The binder covers a mostly helical patch on a PucR family transcriptional regulator from Nocardia. The patch is rich in arginine and also presents a histidine, a tyrosine and several small polar side chains.

Target sequence: MRPPNSPSWPAPSAAPPGATASTICCSRYQLTRPGRARDRLAERIAPLSTRPHLLAALDAYLRHGTDRKTAAAEVHVHPNTFSYRMRRIAELTGLDPADPAGTRVLAAALTVVRAG

Starting sequence of the 93-residue minibinder: NHISDYELDYFVPMVLKHLNPMLVEKFGAEKADEYNKEIVKNMRLEYDKETGILTARLRMMGMTIIMQQKPGESLDEFAKRVAKRIYDELAAQ

Folding the sequences together gives this model.
Amino acid sequence: MRPPNSPSWPAPSAAPPGATASTICCSRYQLTRPGRARDRLAERIAPLSTRPHLLAALDAYLRHGTDRKTAAAEVHVHPNTFSYRMRRIAELTGLDPADPAGTRVLAAALTVVRAG
Amino acid sequence: NHISDYELDYFVPMVLKHLNPMLVEKFGAEKADEYNKEIVKNMRLEYDKETGILTARLRMMGMTIIMQQKPGESLDEFAKRVAKRIYDELAAQ
Repeated sequence: MRPPNSPSWPAPSAAPPGATASTICCSRYQLTRPGRARDRLAERIAPLSTRPHLLAALDAYLRHGTDRKTAAAEVHVHPNTFSYRMRRIAELTGLDPADPAGTRVLAAALTVVRAG
Repeated sequence: NHISDYELDYFVPMVLKHLNPMLVEKFGAEKADEYNKEIVKNMRLEYDKETGILTARLRMMGMTIIMQQKPGESLDEFAKRVAKRIYDELAAQ
């Protein structure tokens, strides 16, 4: 019989065990592992996860760089709408796509999210 | 009244859709484009998810506009009202 403590899933024969997910043997070592660095990087764009229109705009921006008109056309919006979406990305993530450092972090984060 | 993240991210473009024809007619296409860019740069939205009230704030070129969506007003109706107010302020300068 499964323990009653954590089944949020459909019942089944196999609600997830109350998992070792609570086994945070987390130490500084675990926080510095490459997997933890990828998780922290992906978290930088977590606010975009519910906003696919912004993710698509970011992806187009990163592929087309300074050619914002082509990027806007690719995602089927007016250039002014595209510019507004870039501002929204900056507001939500704290990373300005027009700033080279912000661009690099956003690109890395998007790559990590796609690989995952 | 719930406004989705998608709808909020389209509100400023909605304002520009209503505003641009008036700006082009009054000021010409080049000036209208300049105003549109400043609006994109400066307009901020505040949405209170508990009350469902959307507030639009714009500060540019010596004007300050703060407007709230009225009960029962659609996003498009509100965007049109905001566009009219921006136009009236710009035309009065």

All structures and binding effects described here are computed, and none is measured.

In the starting model, the binder's first helix lies against target Arg51, His53, Thr81, Tyr84 and Arg88. Its second helix and the residues just beyond meet target Asn80, Ser83, Tyr84 and Arg87. Every edit is made in the binder, and each mutant is compared with the parent sequence, meaning the best design up to that point.

## Mutant 1: V12L/M43D

Val12, in the first helix, rests against target Tyr84, and the loop residue Met43 hydrogen-bonds through its backbone to target Arg87. With V12L/M43D, the binder ends up with far weaker predicted binding. No reliable bound structure emerges, and either the larger leucine or the new charge could be responsible.

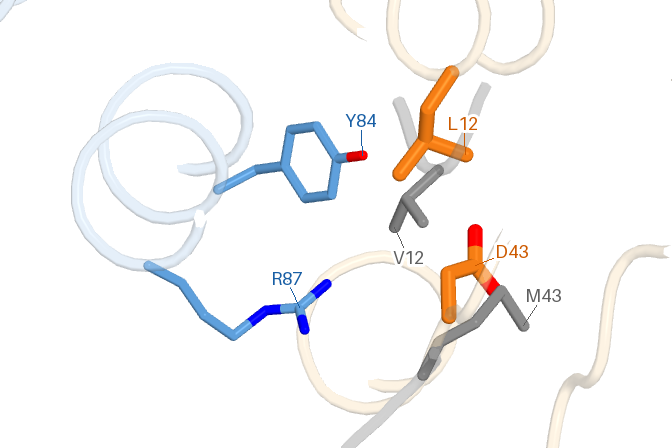
V12L/M43D near target Tyr84 and Arg87, with old side chains in gray, new ones in orange and target residues in blue. Only one of the repeated predictions is pictured each time, with dashes for its possible hydrogen bonds; the discussion ignores those that don't recur across predictions.

## Mutant 2: D5S

Asp5, early in the first helix, lies against target Arg51 and forms a salt bridge with it. Adding D5S should make binding much weaker, and the model cannot place the mutant with confidence. Serine is short and uncharged, so loss of the salt bridge is a likely cause.

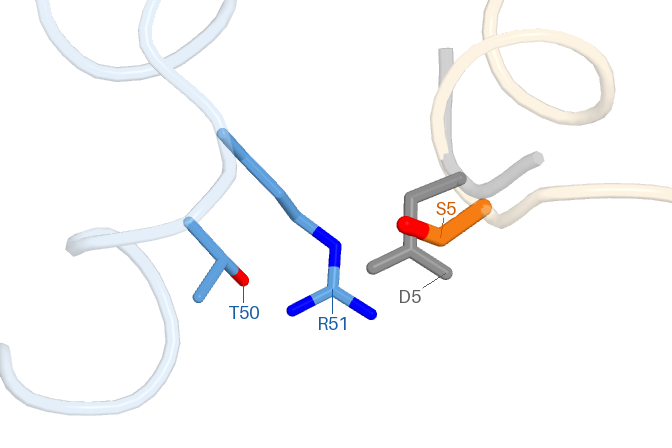
D5S near target Thr50 and Arg51, overlaid on the parent pose.

## Mutant 3: V12A/N42G

Val12 contacts target Tyr84, while Asn42 in the second helix only grazes target Arg87. In the V12A/N42G variant, the predicted interaction is greatly weakened and the pose is uncertain. Alanine offers the tyrosine ring less surface and glycine may loosen the helix, but the two effects cannot be separated.

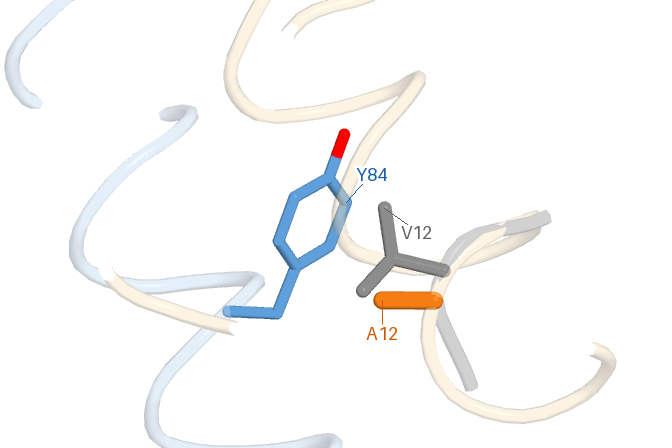
V12A near target Tyr84, overlaid on the parent pose.

## Mutant 4: D9E/M43W

Asp9, in the first helix, rests on target His53, hydrogen-bonds to it and forms a salt bridge with target Arg88. Met43 offers its backbone to target Arg87. By the model's reckoning, D9E/M43W is a far weaker binder than the parent sequence. Both edits enlarge a side chain, but without a dependable pose neither can be singled out.

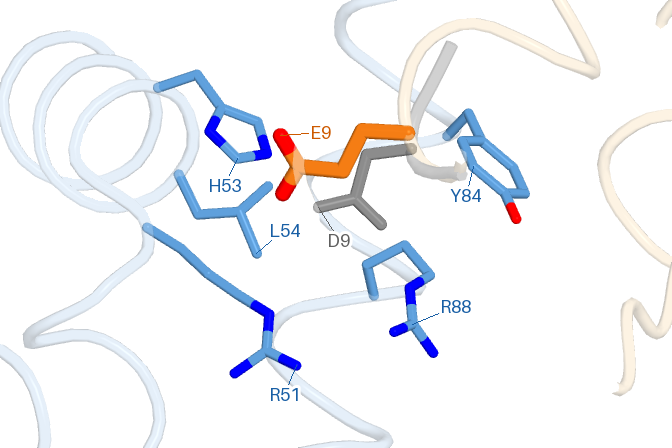
D9E near target His53 and Arg88, overlaid on the parent pose.

## Mutant 5: D9E

Here only Asp9, the partner of target His53 and Arg88, changes. With D9E alone, the binder ends up binding much worse in the prediction, with no settled placement. Glutamate keeps the charge and adds one methylene group, which suggests that the carboxylate must sit at just the right distance. This edit could by itself account for the previous result.

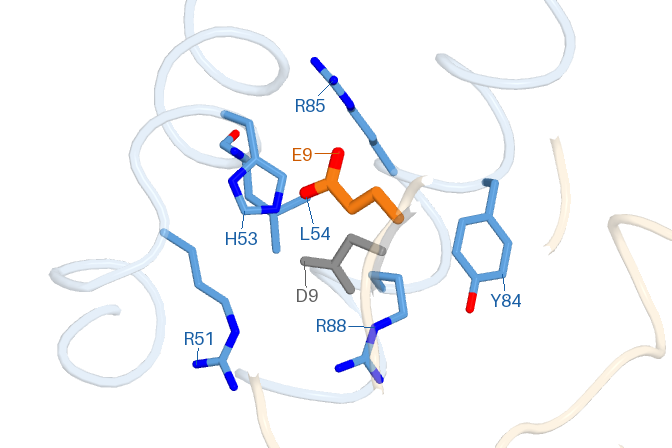
D9E near target Arg51, His53 and Arg88, overlaid on the parent pose.

## Mutant 6: D5S/L45V

Asp5 pairs with target Arg51, and Leu45, in the binder's first strand, brushes target Tyr84. Adding D5S/L45V is expected to make binding far weaker. The pose is again unresolved, as with D5S alone, so valine offers no evident rescue and its own effect is unknown.

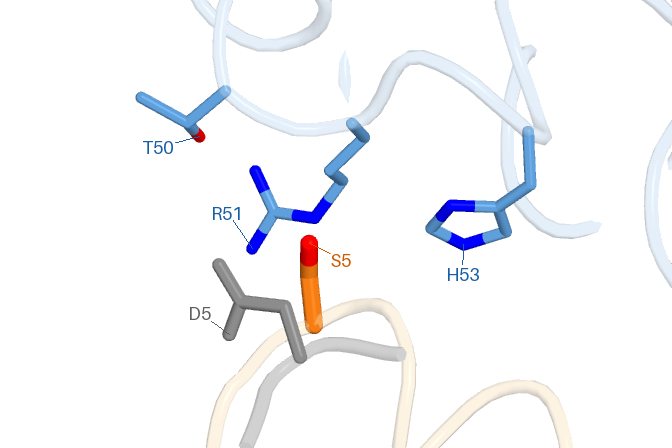
D5S near target Thr50, Arg51 and His53, overlaid on the parent pose.

## Mutant 7: Y6T/D9Y

Tyr6 and Asp9, a helical turn apart, both lie against target His53, and Asp9 also pairs with target Arg88. In the Y6T/D9Y variant, the modelled interaction is severely weakened, and no trustworthy complex forms. The pair removes an aromatic ring from one position and an acid from the other, probably disrupting the fit around the histidine.

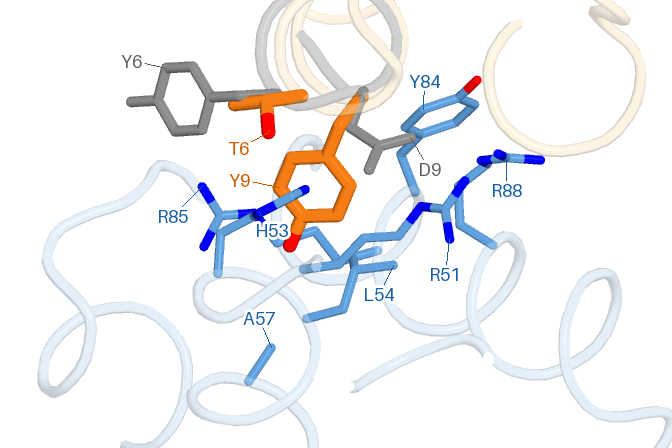
Y6T/D9Y near target His53, Tyr84 and Arg88, overlaid on the parent pose.

## Mutant 8: L16E

Leu16, in the first helix, makes only glancing contact with target Asn80. The model rates L16E a weaker binder than the parent sequence and leaves its placement in doubt. So light a contact does not explain the loss. Glutamate may be costly to shield from water here, or may disturb the binder's own packing.

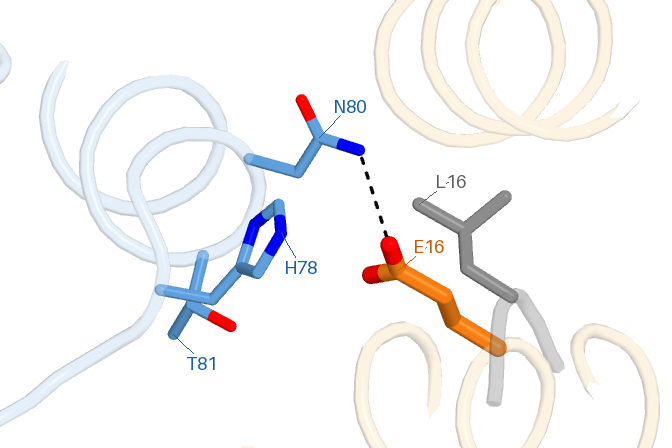
L16E near target His78, Asn80 and Thr81.

## Mutant 9: V12L

This mutant changes only Val12, which sits against target Tyr84. With V12L, the binder ends up with weaker predicted binding and no firm pose. Leucine is also hydrophobic, so size or shape is the likelier problem. The drop is smaller than with V12L/M43D, suggesting that M43D added a penalty there.

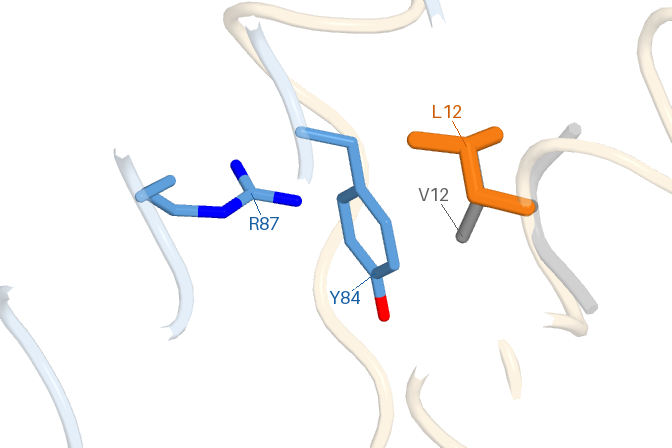
V12L near target Tyr84 and Arg87.

## Mutant 10: L45M

Leu45 is at the fringe of the interface, just reaching target Tyr84. Adding L45M should leave binding about the same. Methionine makes the same faint contact, consistent with a position that contributes little directly. The parent sequence remains the starting design.

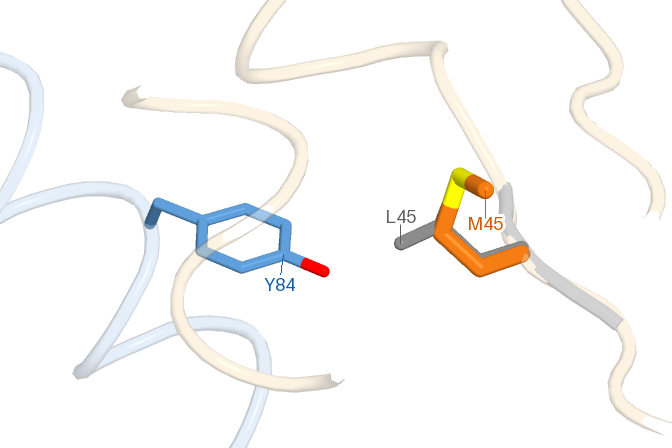
L45M near target Tyr84.

## Mutant 11: N42V/L45P

Asn42 and Leu45 lightly touch target Arg87 and Tyr84, respectively. In the N42V/L45P variant, the predicted interaction is strengthened, and both edits enter the parent sequence. The new residues still touch the target only lightly, and binder Arg44 stops packing against target Arg87, so the contacts do not explain the gain. Proline restricts the backbone and might favor a useful local shape, but neither edit is tested alone.

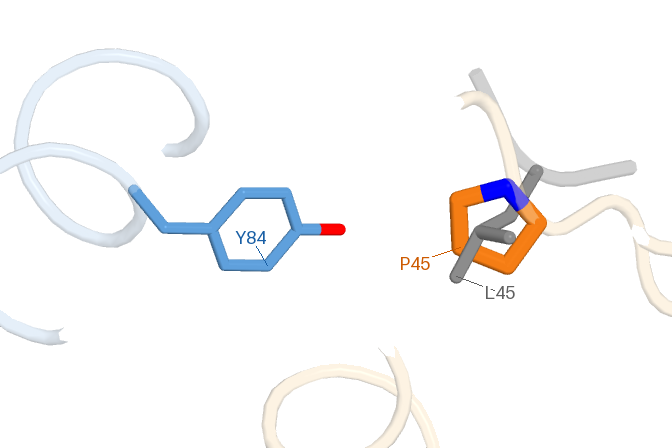
L45P near target Tyr84.

## Mutant 12: D5W/M43D

Asp5 supplies a salt bridge to target Arg51, and Met43 a backbone hydrogen bond to target Arg87. By the model's reckoning, D5W/M43D binds far more weakly than the parent sequence, with no credible pose. Tryptophan, like serine, cannot replace the charge of Asp5, although M43D may share the blame.

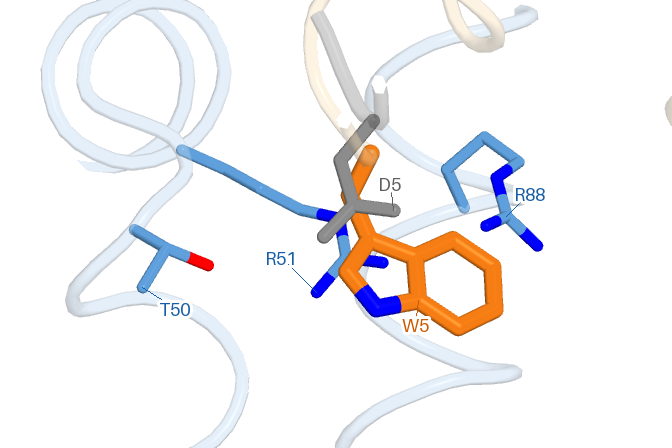
D5W near target Thr50, Arg51 and Arg88, overlaid on the parent pose.

## Mutant 13: P13W/K37H

Pro13, in the first helix, nestles against target Thr81 and Tyr84, while Lys37 in the second helix skims target Asn80. With P13W/K37H, the binder ends up far worse in computed binding and is not reliably positioned. Tryptophan may be too large for the space proline fills, though the effect of K37H is not isolated.

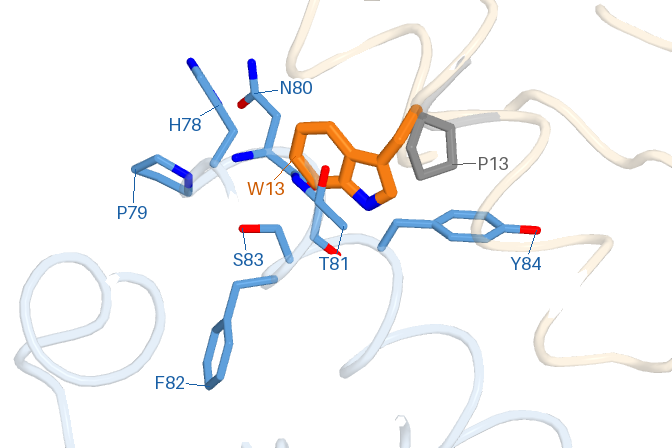
P13W near target Asn80, Thr81 and Tyr84, overlaid on the parent pose.

## Mutant 14: P13S/V42Y

Pro13 contacts target Thr81 and Tyr84, and the recently introduced Val42 just reaches target Arg87. Adding P13S/V42Y should make binding much weaker, and the bound arrangement is uncertain. Serine is small but lacks proline's rigid, nonpolar ring, so compactness alone may not suffice. The bulky tyrosine could also contribute.

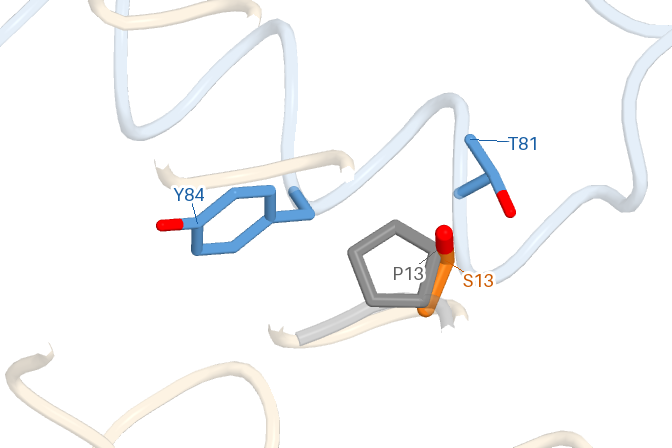
P13S near target Thr81 and Tyr84, overlaid on the parent pose.

## Mutant 15: D5E/Y6W

Asp5 pairs with target Arg51, and its neighbor Tyr6 leans on target His53. In the D5E/Y6W variant, the predicted interaction is sharply weakened, with no well-defined complex. The edits preserve an acid and an aromatic ring but enlarge both, suggesting that at least one of these positions is sensitive to size.

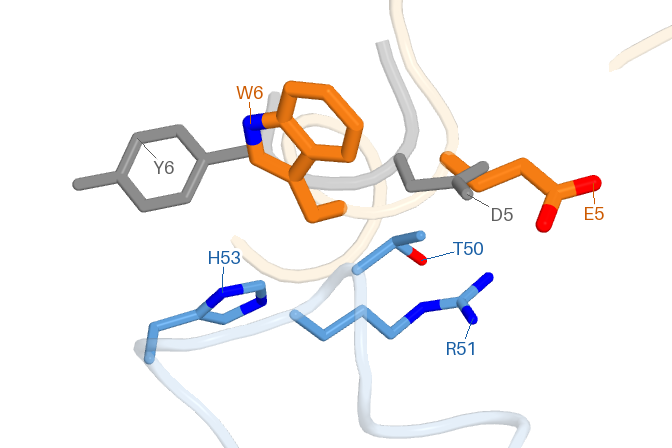
D5E/Y6W near target Thr50, Arg51 and His53, overlaid on the parent pose.

## Mutant 16: Y10N

Tyr10, in the first helix, hydrogen-bonds to target Arg85 in the parent sequence. The model rates Y10N a far stronger binder, and the edit is carried forward. Asn10 makes no persistent contact with the target, so no new bond at this position explains the gain. Removing the large ring may let the helix seat better, outweighing the lost hydrogen bond.

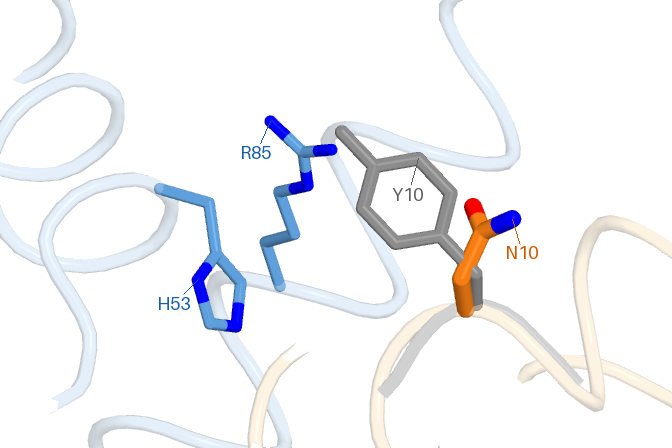
Y10N near target His53 and Arg85.

## Mutant 17: P13T/M43F

Pro13 sits against target Thr81 and Tyr84, and the Met43 backbone bonds to target Arg87. With P13T/M43F, the binder ends up with much poorer predicted binding and no dependable pose. Threonine may fit the tyrosine ring less well than proline does, or phenylalanine may distort the loop that presents the backbone bond.

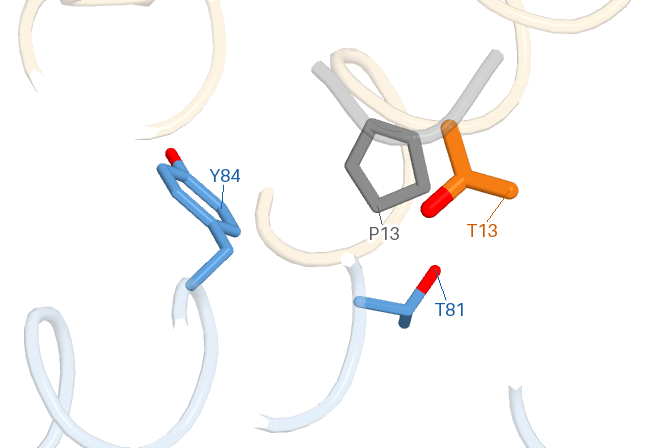
P13T near target Thr81 and Tyr84, overlaid on the parent pose.

## Mutant 18: H18K/V42N

His18, in the first helix, has no lasting target contact, and Val42 grazes target Arg87. Adding H18K/V42N should make binding tighter, and both edits are kept. Lys18 also stays clear of the target and the restored Asn42 remains marginal, so the contacts offer no explanation. Lysine generally favors helices more than histidine does, but neither edit can be credited alone. Valine at position 42 is evidently dispensable in this background.

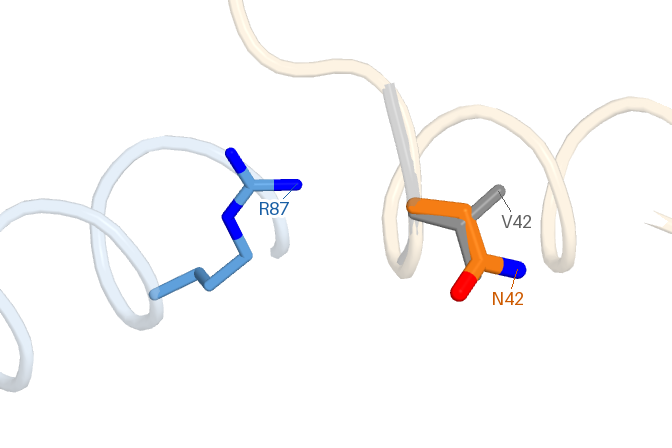
V42N near target Arg87.

## Mutant 19: D9G/P13D

In the parent sequence, Asp9 now forms salt bridges with target Arg51 and Arg88 while still resting on and hydrogen-bonding to target His53. Pro13 lies against target Thr81 and Tyr84. In the D9G/P13D variant, the computed interaction is greatly weakened and the pose is unreliable. Glycine removes the side chain behind the polar network, and aspartate puts charge into a packing site, so either could be costly.

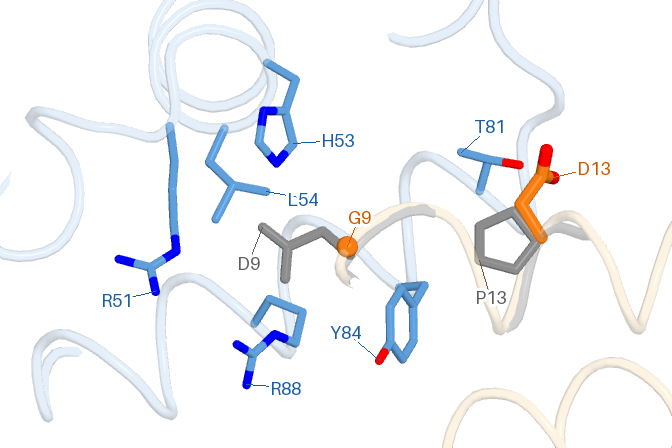
D9G/P13D near target Arg51, His53, Thr81, Tyr84 and Arg88, overlaid on the parent pose.

## What the target favors

The best design overall is mutant 18, which differs from the start by Y10N/H18K/L45P. It is predicted to bind far better than the start, and its interface is modelled with confidence.

Final sequence: NHISDYELDNFVPMVLKKLNPMLVEKFGAEKADEYNKEIVKNMRPEYDKETGILTARLRMMGMTIIMQQKPGESLDEFAKRVAKRIYDELAAQ

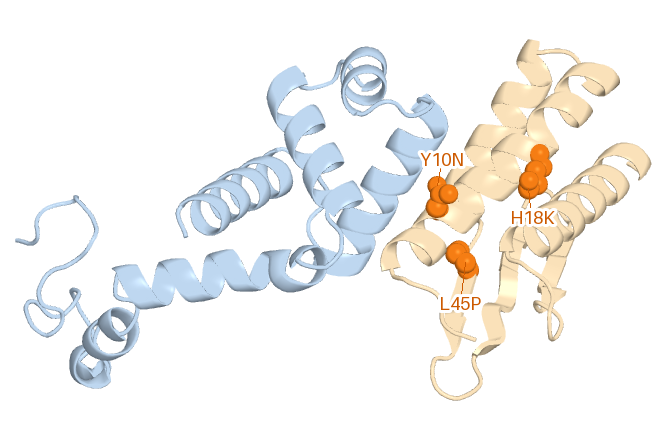
The whole final complex, with the target in pale blue, the binder in pale orange and side chains that differ from the start as orange spheres.

The predictions favor two short acids on the binder's first helix. Asp5 pairs with target Arg51 and hydrogen-bonds to target Thr50, while Asp9 engages target Arg51, His53 and Arg88. Serine at position 5, or even glutamate at position 9, is enough for a large predicted loss.

Beside these acids, the models favor Tyr6 against target His53 and the compact, nonpolar Val12 and Pro13 against target Tyr84, with Pro13 also meeting target Thr81. Leucine at position 12 and glutamate at position 16 each weaken predicted binding. The evidence for Tyr6 and Pro13 comes only from paired edits.

Binder Val40, never edited, covers target Asn80, Ser83 and Tyr84. The backbones of Val40, Lys41 and Met43 hydrogen-bond to target Arg87, so the shape of this segment probably matters, and every mutant that replaces Met43 fares poorly. Binder Arg44 packs against target Arg87 in the final model despite their like charges, and forms a salt bridge with target Glu91.

The predicted gains come from residues that touch the target little or not at all in the final design, most clearly asparagine in place of tyrosine at position 10. The predictions therefore favor exploring these peripheral positions while avoiding lost charge at positions 5 and 9 and added bulk against target His53 and Tyr84.